The binder covers an exposed β-strand edge on the tRNA threonylcarbamoyladenosine biosynthesis protein TsaE from Bacillota, together with the loop leading into that strand and a neighboring helical patch.

The target sequence is: MGRELGQRLIGGMVIILRGDLGAGKTSFAQGVAEGLGVSLPVTSPTFALIQLYEGRHLNLVHCDFYRLKSPQEALDIGFLEYQTARNVVLVEWGDAFRELMPGDVLTLDMIYTEAGRKIHLEQVASKYQAIIDEWVQACQSSVSTPRPR

The starting design is a 94-residue minibinder: MSLRERLLIEIAPYVIRLLERFGRGYRLGELDDDAGFTFTPDGNTVTVTANNPDPDPDDPYEIRILRIRLRGNTLIVDLPGARFVLRFRNPFRR

The predicted pose of the binder on its target:
């Protein structure tokens, strides 16, 4: 699932990744990195607040804000500087930091179900709908989208 | 050598240990080799270069060069193809 998404992402996209510990967030992030052409191994986000990896055409910026207490702390570590056309930003625990993100931020919920692991999208901006539709078709996966707006 | 440069040289081994311990097996050449590393300070940056004459091109975790830069309350650690941003609180303020 992550690899197929990484192949289709465009620069400037910001993604909030939700899910409990053990929901497969790190494995998903490794897949996204593979799809972007990152050759380096992707580490656990607990090592650093922001991790940037160079991909084939775009960089993956992987953030974990669990330990941050305010949007000001995200500003202090330079979070806004990583939101560029060359980067795709993937943020764990980012809900409290939406004011620092574009209005078209994509939120992915990783959920356990009886059938296994599923990804639910809360809201998809119209400019990203084709990317999401192609992703779902490529996976034939447990990805679901909200009703059309 | 400035106070900032001295600080960076003092903390660089700790940053390298963090990278090796928590970076899922990243390592900087022959870190524990007595001949192993050159530390080149330059302002708010220290460059750490492994002196290993025979790098293994088949090991993606072997890192021969990294740069540690102090910026406000953060350390920015650059290596080929990646960057890590760490929160830094300086317990021995200068």
């Amino acid at each position: 699932m992550g690899r197929e998404l990484g192949q289709r992402l465009i620069g400037g996209m910001v993604i909030i990744l939700r899910g409990d510990l053990g929901a497969g967030k790190t494995s998903f992030a490794q897949g996204v990195a593979e799809g972007l052409g990152v050759s380096l191994p992707v580490t656990s986000p607990t090592f650093a607040l922001i991790q940037l990896y160079e991909g084939r055409h775009l960089n993956l910026v992987h953030c974990d804000f669990y330990r941050l207490k305010s949007p000001q702390e995200a500003l202090d570590i330079g979070f806004l500087e990583y939101q560029t056309a060359r980067n795709v930003v993937l943020v764990e625990w980012g809900d409290a930091f939406r004011e620092l993100m574009p209005g078209d931020v994509l939120t992915l919920d990783m959920i356990y179900t009886e059938a296994g692991r599923k990804i639910h999208l809360e809201q998809v901006a119209s400019k990203y709908q084709a990317i999401i539709d192609e992703w779902v078709q490529a996976c034939q996966s447990s990805v679901s989208t909200p009703r059309p707006r | 050598m400035s106070l900032r440069e001295r600080l960076l040289i003092e903390i660089a081994p700790y940053v390298i240990r963090l990278l090796e311990r928590f970076g899922r097996g990243y390592r900087l050449g022959e870190l524990d080799d007595d001949a192993g590393f050159t530390f080149t300070p330059d302002g708010n940056t220290v460059t750490v270069t492994a002196n290993n004459p025979d790098p293994d091109p088949d090991d993606p975790y072997e890192i021969r060069i990294l740069r540690i830069r102090l910026r406000g309350n953060t350390l920015i650690v650059d290596l080929p193809g990646a960057r890590f941003v760490l929160r830094f609180r300086n317990p021995f303020r200068r």

All structures and binding changes described here come from prediction, and none is measured.

At the outset, binder residues G81, R83 and V85, in and just before the fifth strand, form backbone hydrogen bonds with the target strand from L49 to E54. Binder L18, L19, F22 and F84 gather around target F47, while binder R71 and R87 form salt bridges with target E81 and E73, respectively. Each variant makes a substitution in the running best, initially the starting design.

G81N ranks lower. Asparagine keeps the backbone hydrogen bond to target E54, so the contacts do not explain the drop. This binder loop may need a conformation that glycine adopts more easily.

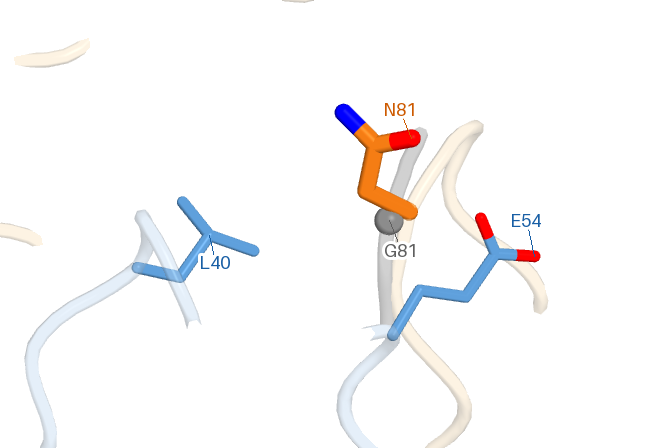
G81N near target L40 and E54, with the old side chain in gray, the new one in orange and target residues in blue. Dashes in these pictures mark polar contacts in a single prediction; a bond that most other predictions lack is treated as absent in the text.

With V85W, predicted affinity falls sharply. Valine lies against target I50 and pairs its backbone with L49 and I50, whereas the tryptophan variant cannot be placed reliably on the target. The bulky indole probably does not fit where the strands meet.

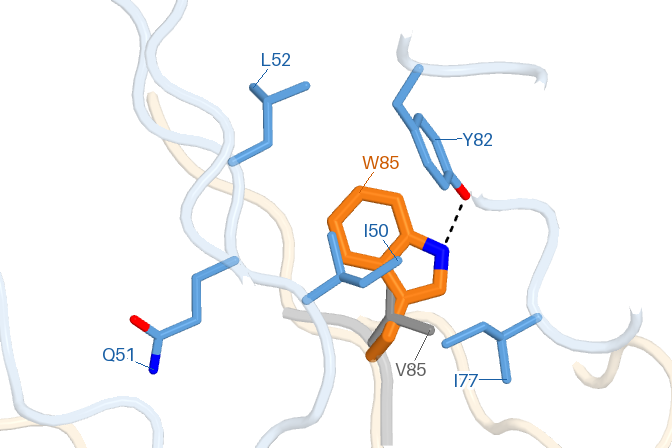
V85W amid target I50, Q51, L52, I77 and Y82.

Y61I is predicted to be harmless. The loop tyrosine touches target P41, and isoleucine keeps that contact while also reaching L40. Either side chain seems to suit this nonpolar patch, and with no gain, tyrosine stays.

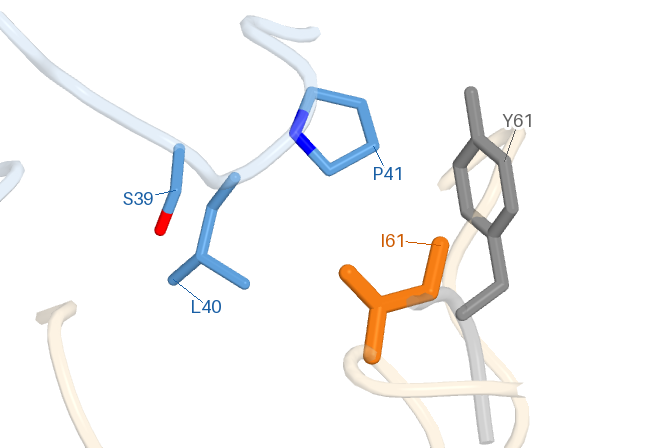
Y61I beside target S39, L40 and P41.

R87Q leaves the ranking about the same and is not kept. This fifth-strand position trades its salt bridge with target E73 for contact with target L49, suggesting that the charge pair is dispensable.

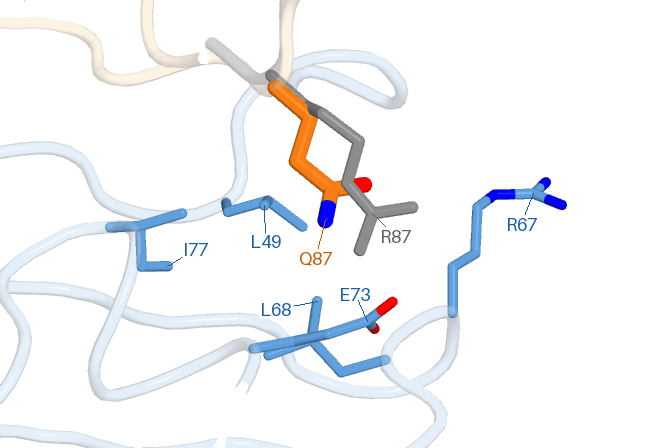
R87Q with target L49, E73 and their neighbors.

G81P ranks far lower. The backbone bond to target E54 survives, and proline even adds contacts with target L40 and E54. Its constrained backbone may strain a loop suited to glycine, outweighing the added packing.

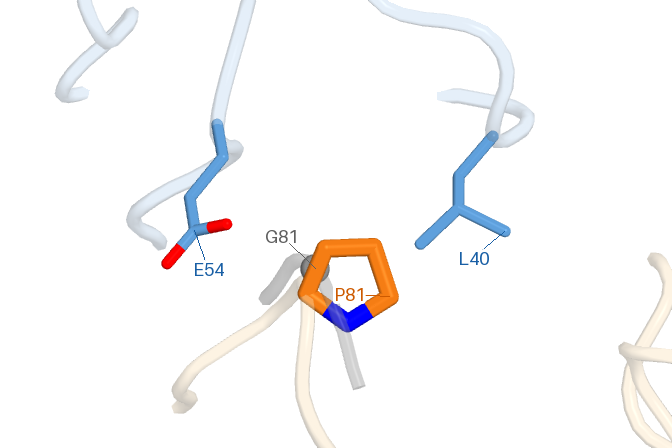
G81P next to target L40 and E54.

R71P is predicted to be very harmful. The salt bridge from the binder's third strand to target E81 disappears, and binder F84 loses contact with target A48. Proline also lacks the amide hydrogen used in strand pairing, so the cost could reflect a disturbed sheet as well as the missing charge.

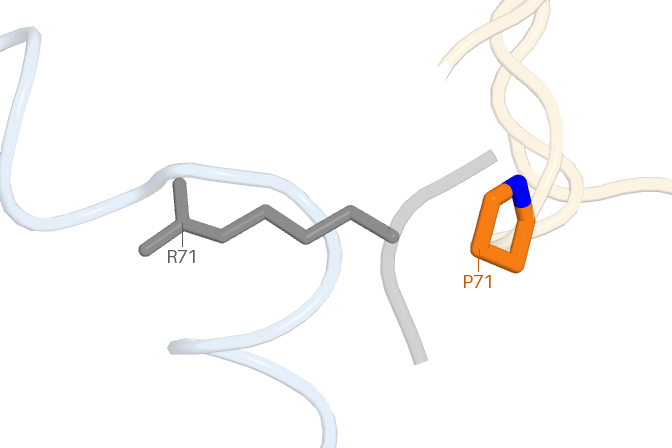
R71P, with the earlier binder superimposed on the new pose.

Predicted affinity falls with R83V. The backbone bond to target L52 remains, but the side chain now rests on L52 instead of target Y82. Valine favors strands, yet is apparently too short to reach the helix as arginine does.

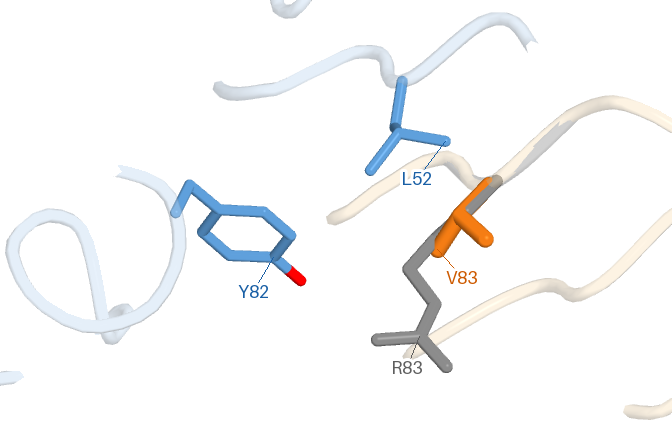
R83V with target L52 and Y82.

R87P ranks higher and becomes the running best. Like glutamine, proline gives up the salt bridge to target E73 and touches target L49, so that exchange alone cannot explain the gain. Its ring may fit the nonpolar surface better, or steady the backbone just beyond the paired stretch.

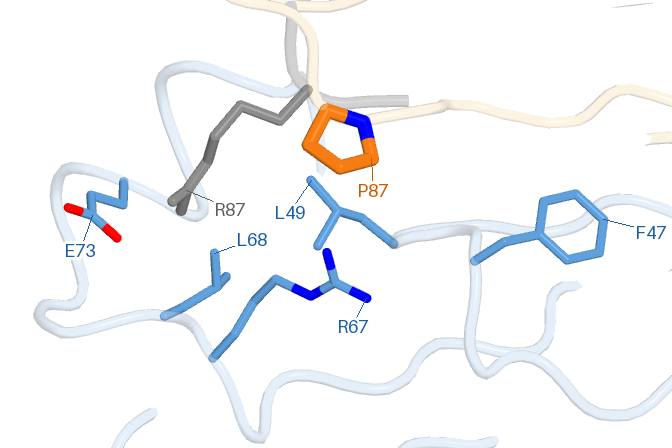
R87P among target F47, L49, R67, L68 and E73.

F22D is predicted to be helpful, and it joins R87P in the running best. The loop phenylalanine lies against target F47, whereas aspartate makes no lasting target contact. Binder L19, F84 and L86 also leave F47, while binder P87 takes up contact with it and F84 meets target P45. The benefit plausibly comes from this resettling of the interface.

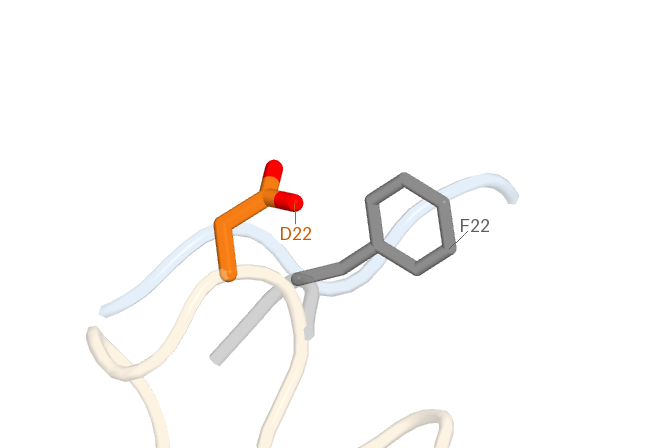
F22D, with the preceding binder overlaid on the new pose.

L31V makes little difference to predicted affinity and is set aside. Neither side chain at this loop position consistently touches the target. Contact with target F47 passes from binder P87 to L86, apparently an even trade.

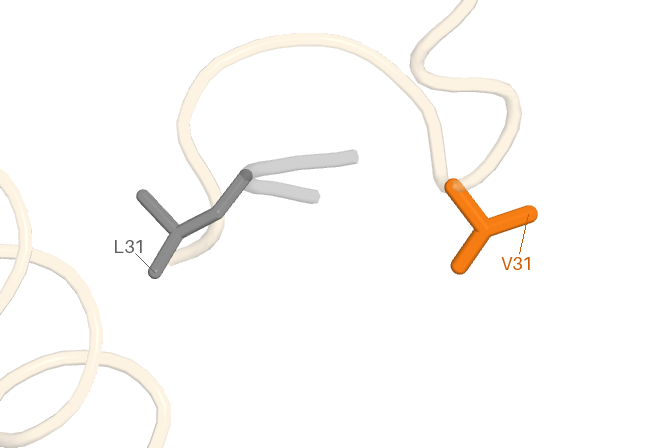
L31V, with the previous binder aligned to the new pose.

I65E ranks about level with the running best, which keeps isoleucine. This third-strand position has no stable target contact before or after. Binder F84 loses its contact with target P45 at no evident cost.

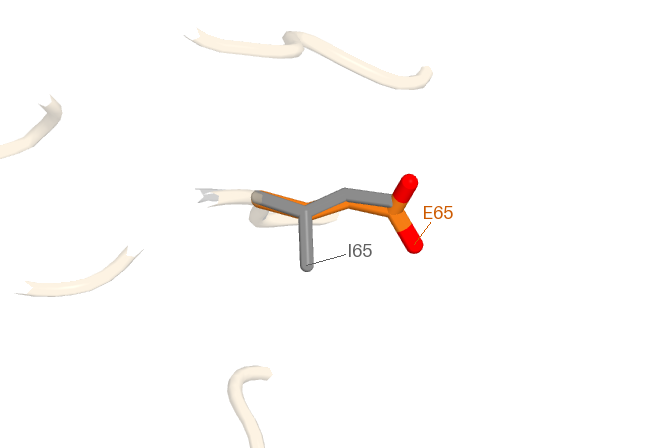
A close view of I65E in the binder.

L18N lowers predicted affinity steeply. In the running best, this first-helix leucine only grazes target P45, and asparagine has no persistent partner on the target. Elsewhere, binder Y26 loses both its hydrogen bond and its packing with target P41, and binder F84 leaves P45, although binder L86 gains target F47. Leucine may support the binder's own hydrophobic packing, holding other residues against the target loop.

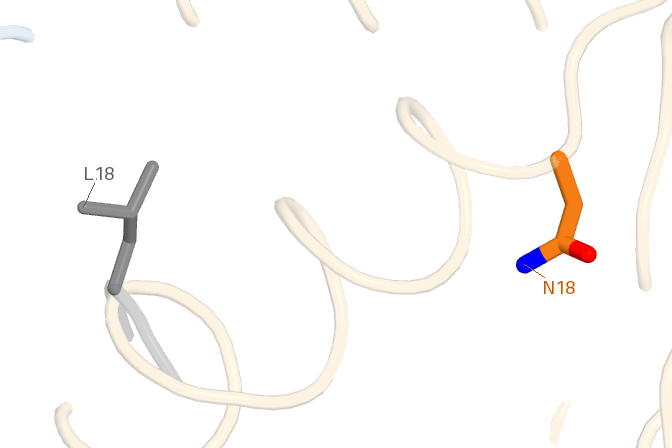
L18N, with the earlier binder placed over the new pose.

F84H ranks lower. Phenylalanine spans target P45, Q51 and Y53 from the fifth strand, while histidine keeps only Q51, to which it adds a hydrogen bond. Binder Y26 and P87 also lose target P41 and F47, respectively. The new polar bond seems a poor replacement for broad aromatic packing.

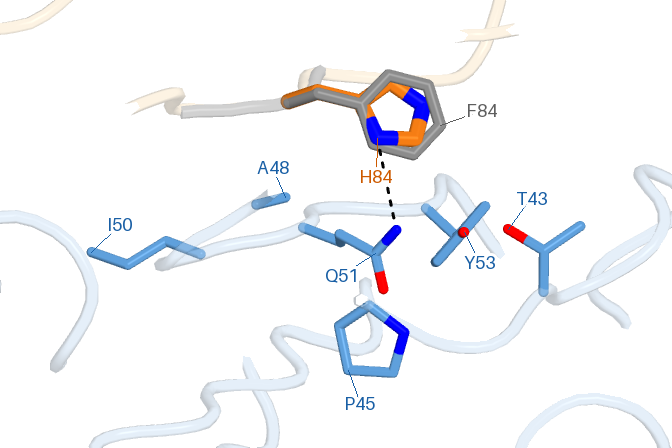
F84H with surrounding target residues, including P45, Q51 and Y53.

F84E is predicted to be harmful. Glutamate likewise hydrogen-bonds to target Q51 while giving up P45 and Y53. Binder Y26 again parts from target P41, and binder A82 from target Y53. A charged group appears ill suited to a site lined by proline and tyrosine rings.

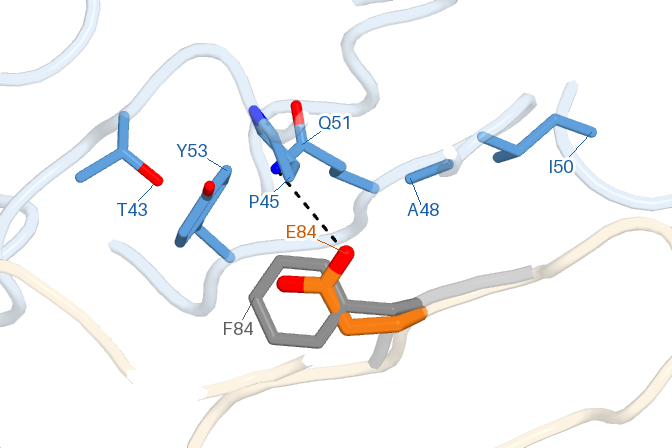
F84E facing target P45, Q51, Y53 and nearby residues.

With G81R, predicted affinity falls. Arginine retains the backbone bond to target E54 and adds packing and a salt bridge with it, while target F47 shifts from binder P87 to L86. Since asparagine, proline and arginine all rank below glycine, backbone freedom probably matters more here than side-chain contacts.

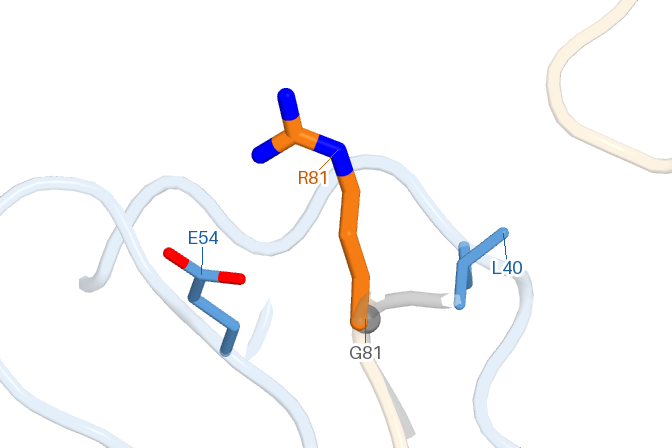
G81R alongside target L40 and E54.

F84L ranks below the running best. Leucine touches target Q51 but misses P45 and Y53. Packing between binder Y26 and target P41 is lost, as are the hydrogen bond from binder R83 to target Y82 and the contact of binder P87 with target F47. Hydrophobicity alone seems insufficient, which points to the size and flat face of the phenyl ring.

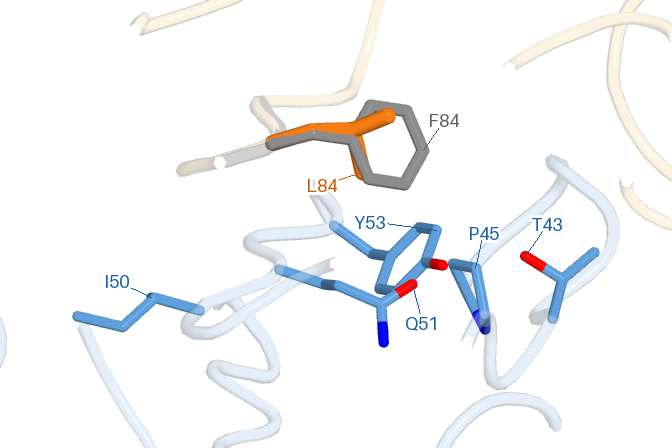
F84L among target T43, P45, I50, Q51 and Y53.

T74F reduces predicted affinity. Threonine in the binder's fourth strand touches target I77, and phenylalanine extends this to target L49 and D76. The added contacts do not account for the decline, though a large ring beside an acidic residue may be awkward to accommodate.

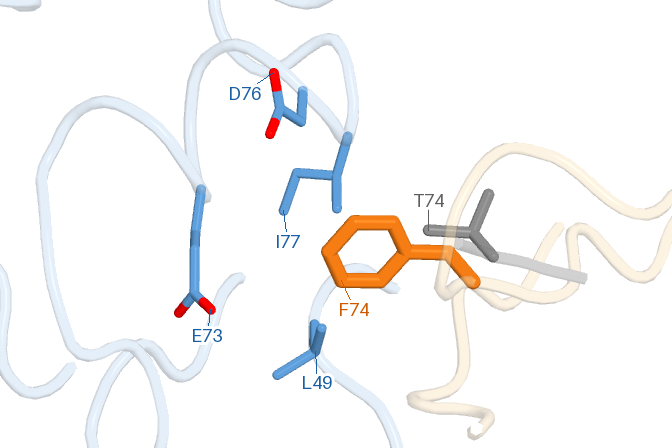
T74F near target L49, E73, D76 and I77.

The best design overall is F22D/R87P, which ranks higher than the start and has a confidently predicted interface. Its sequence is: MSLRERLLIEIAPYVIRLLERDGRGYRLGELDDDAGFTFTPDGNTVTVTANNPDPDPDDPYEIRILRIRLRGNTLIVDLPGARFVLPFRNPFRR

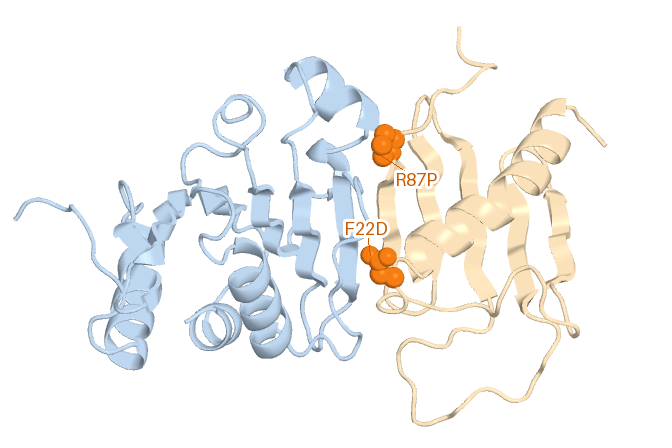
The whole final complex, with the target in pale blue, the binder in pale orange and the side chains of F22D/R87P as orange spheres.

The predictions favor a binder that pairs its backbone with the target strand from L49 to E54. Along the binder's matching segment, they prefer glycine at 81, a long side chain such as arginine at 83 to reach target Y82, phenylalanine at 84 against target Q51 and Y53, a compact valine at 85 against target I50, and proline at 87 beside target F47 and L49.

On the flanks, the favored design keeps binder Y26 on target P41, binder R71 opposite target E81, and a small threonine at binder position 74 against target I77. Binder position 61 accepts tyrosine or isoleucine, aspartate is preferred to phenylalanine at 22, and leucine at 18 is worth retaining despite little direct contact. The substitutions to avoid most are tryptophan at 85, proline at 71 or 81, and a polar residue like asparagine at 18. Extra contacts gained by enlarging binder positions 74 and 81 come with lower predicted affinity.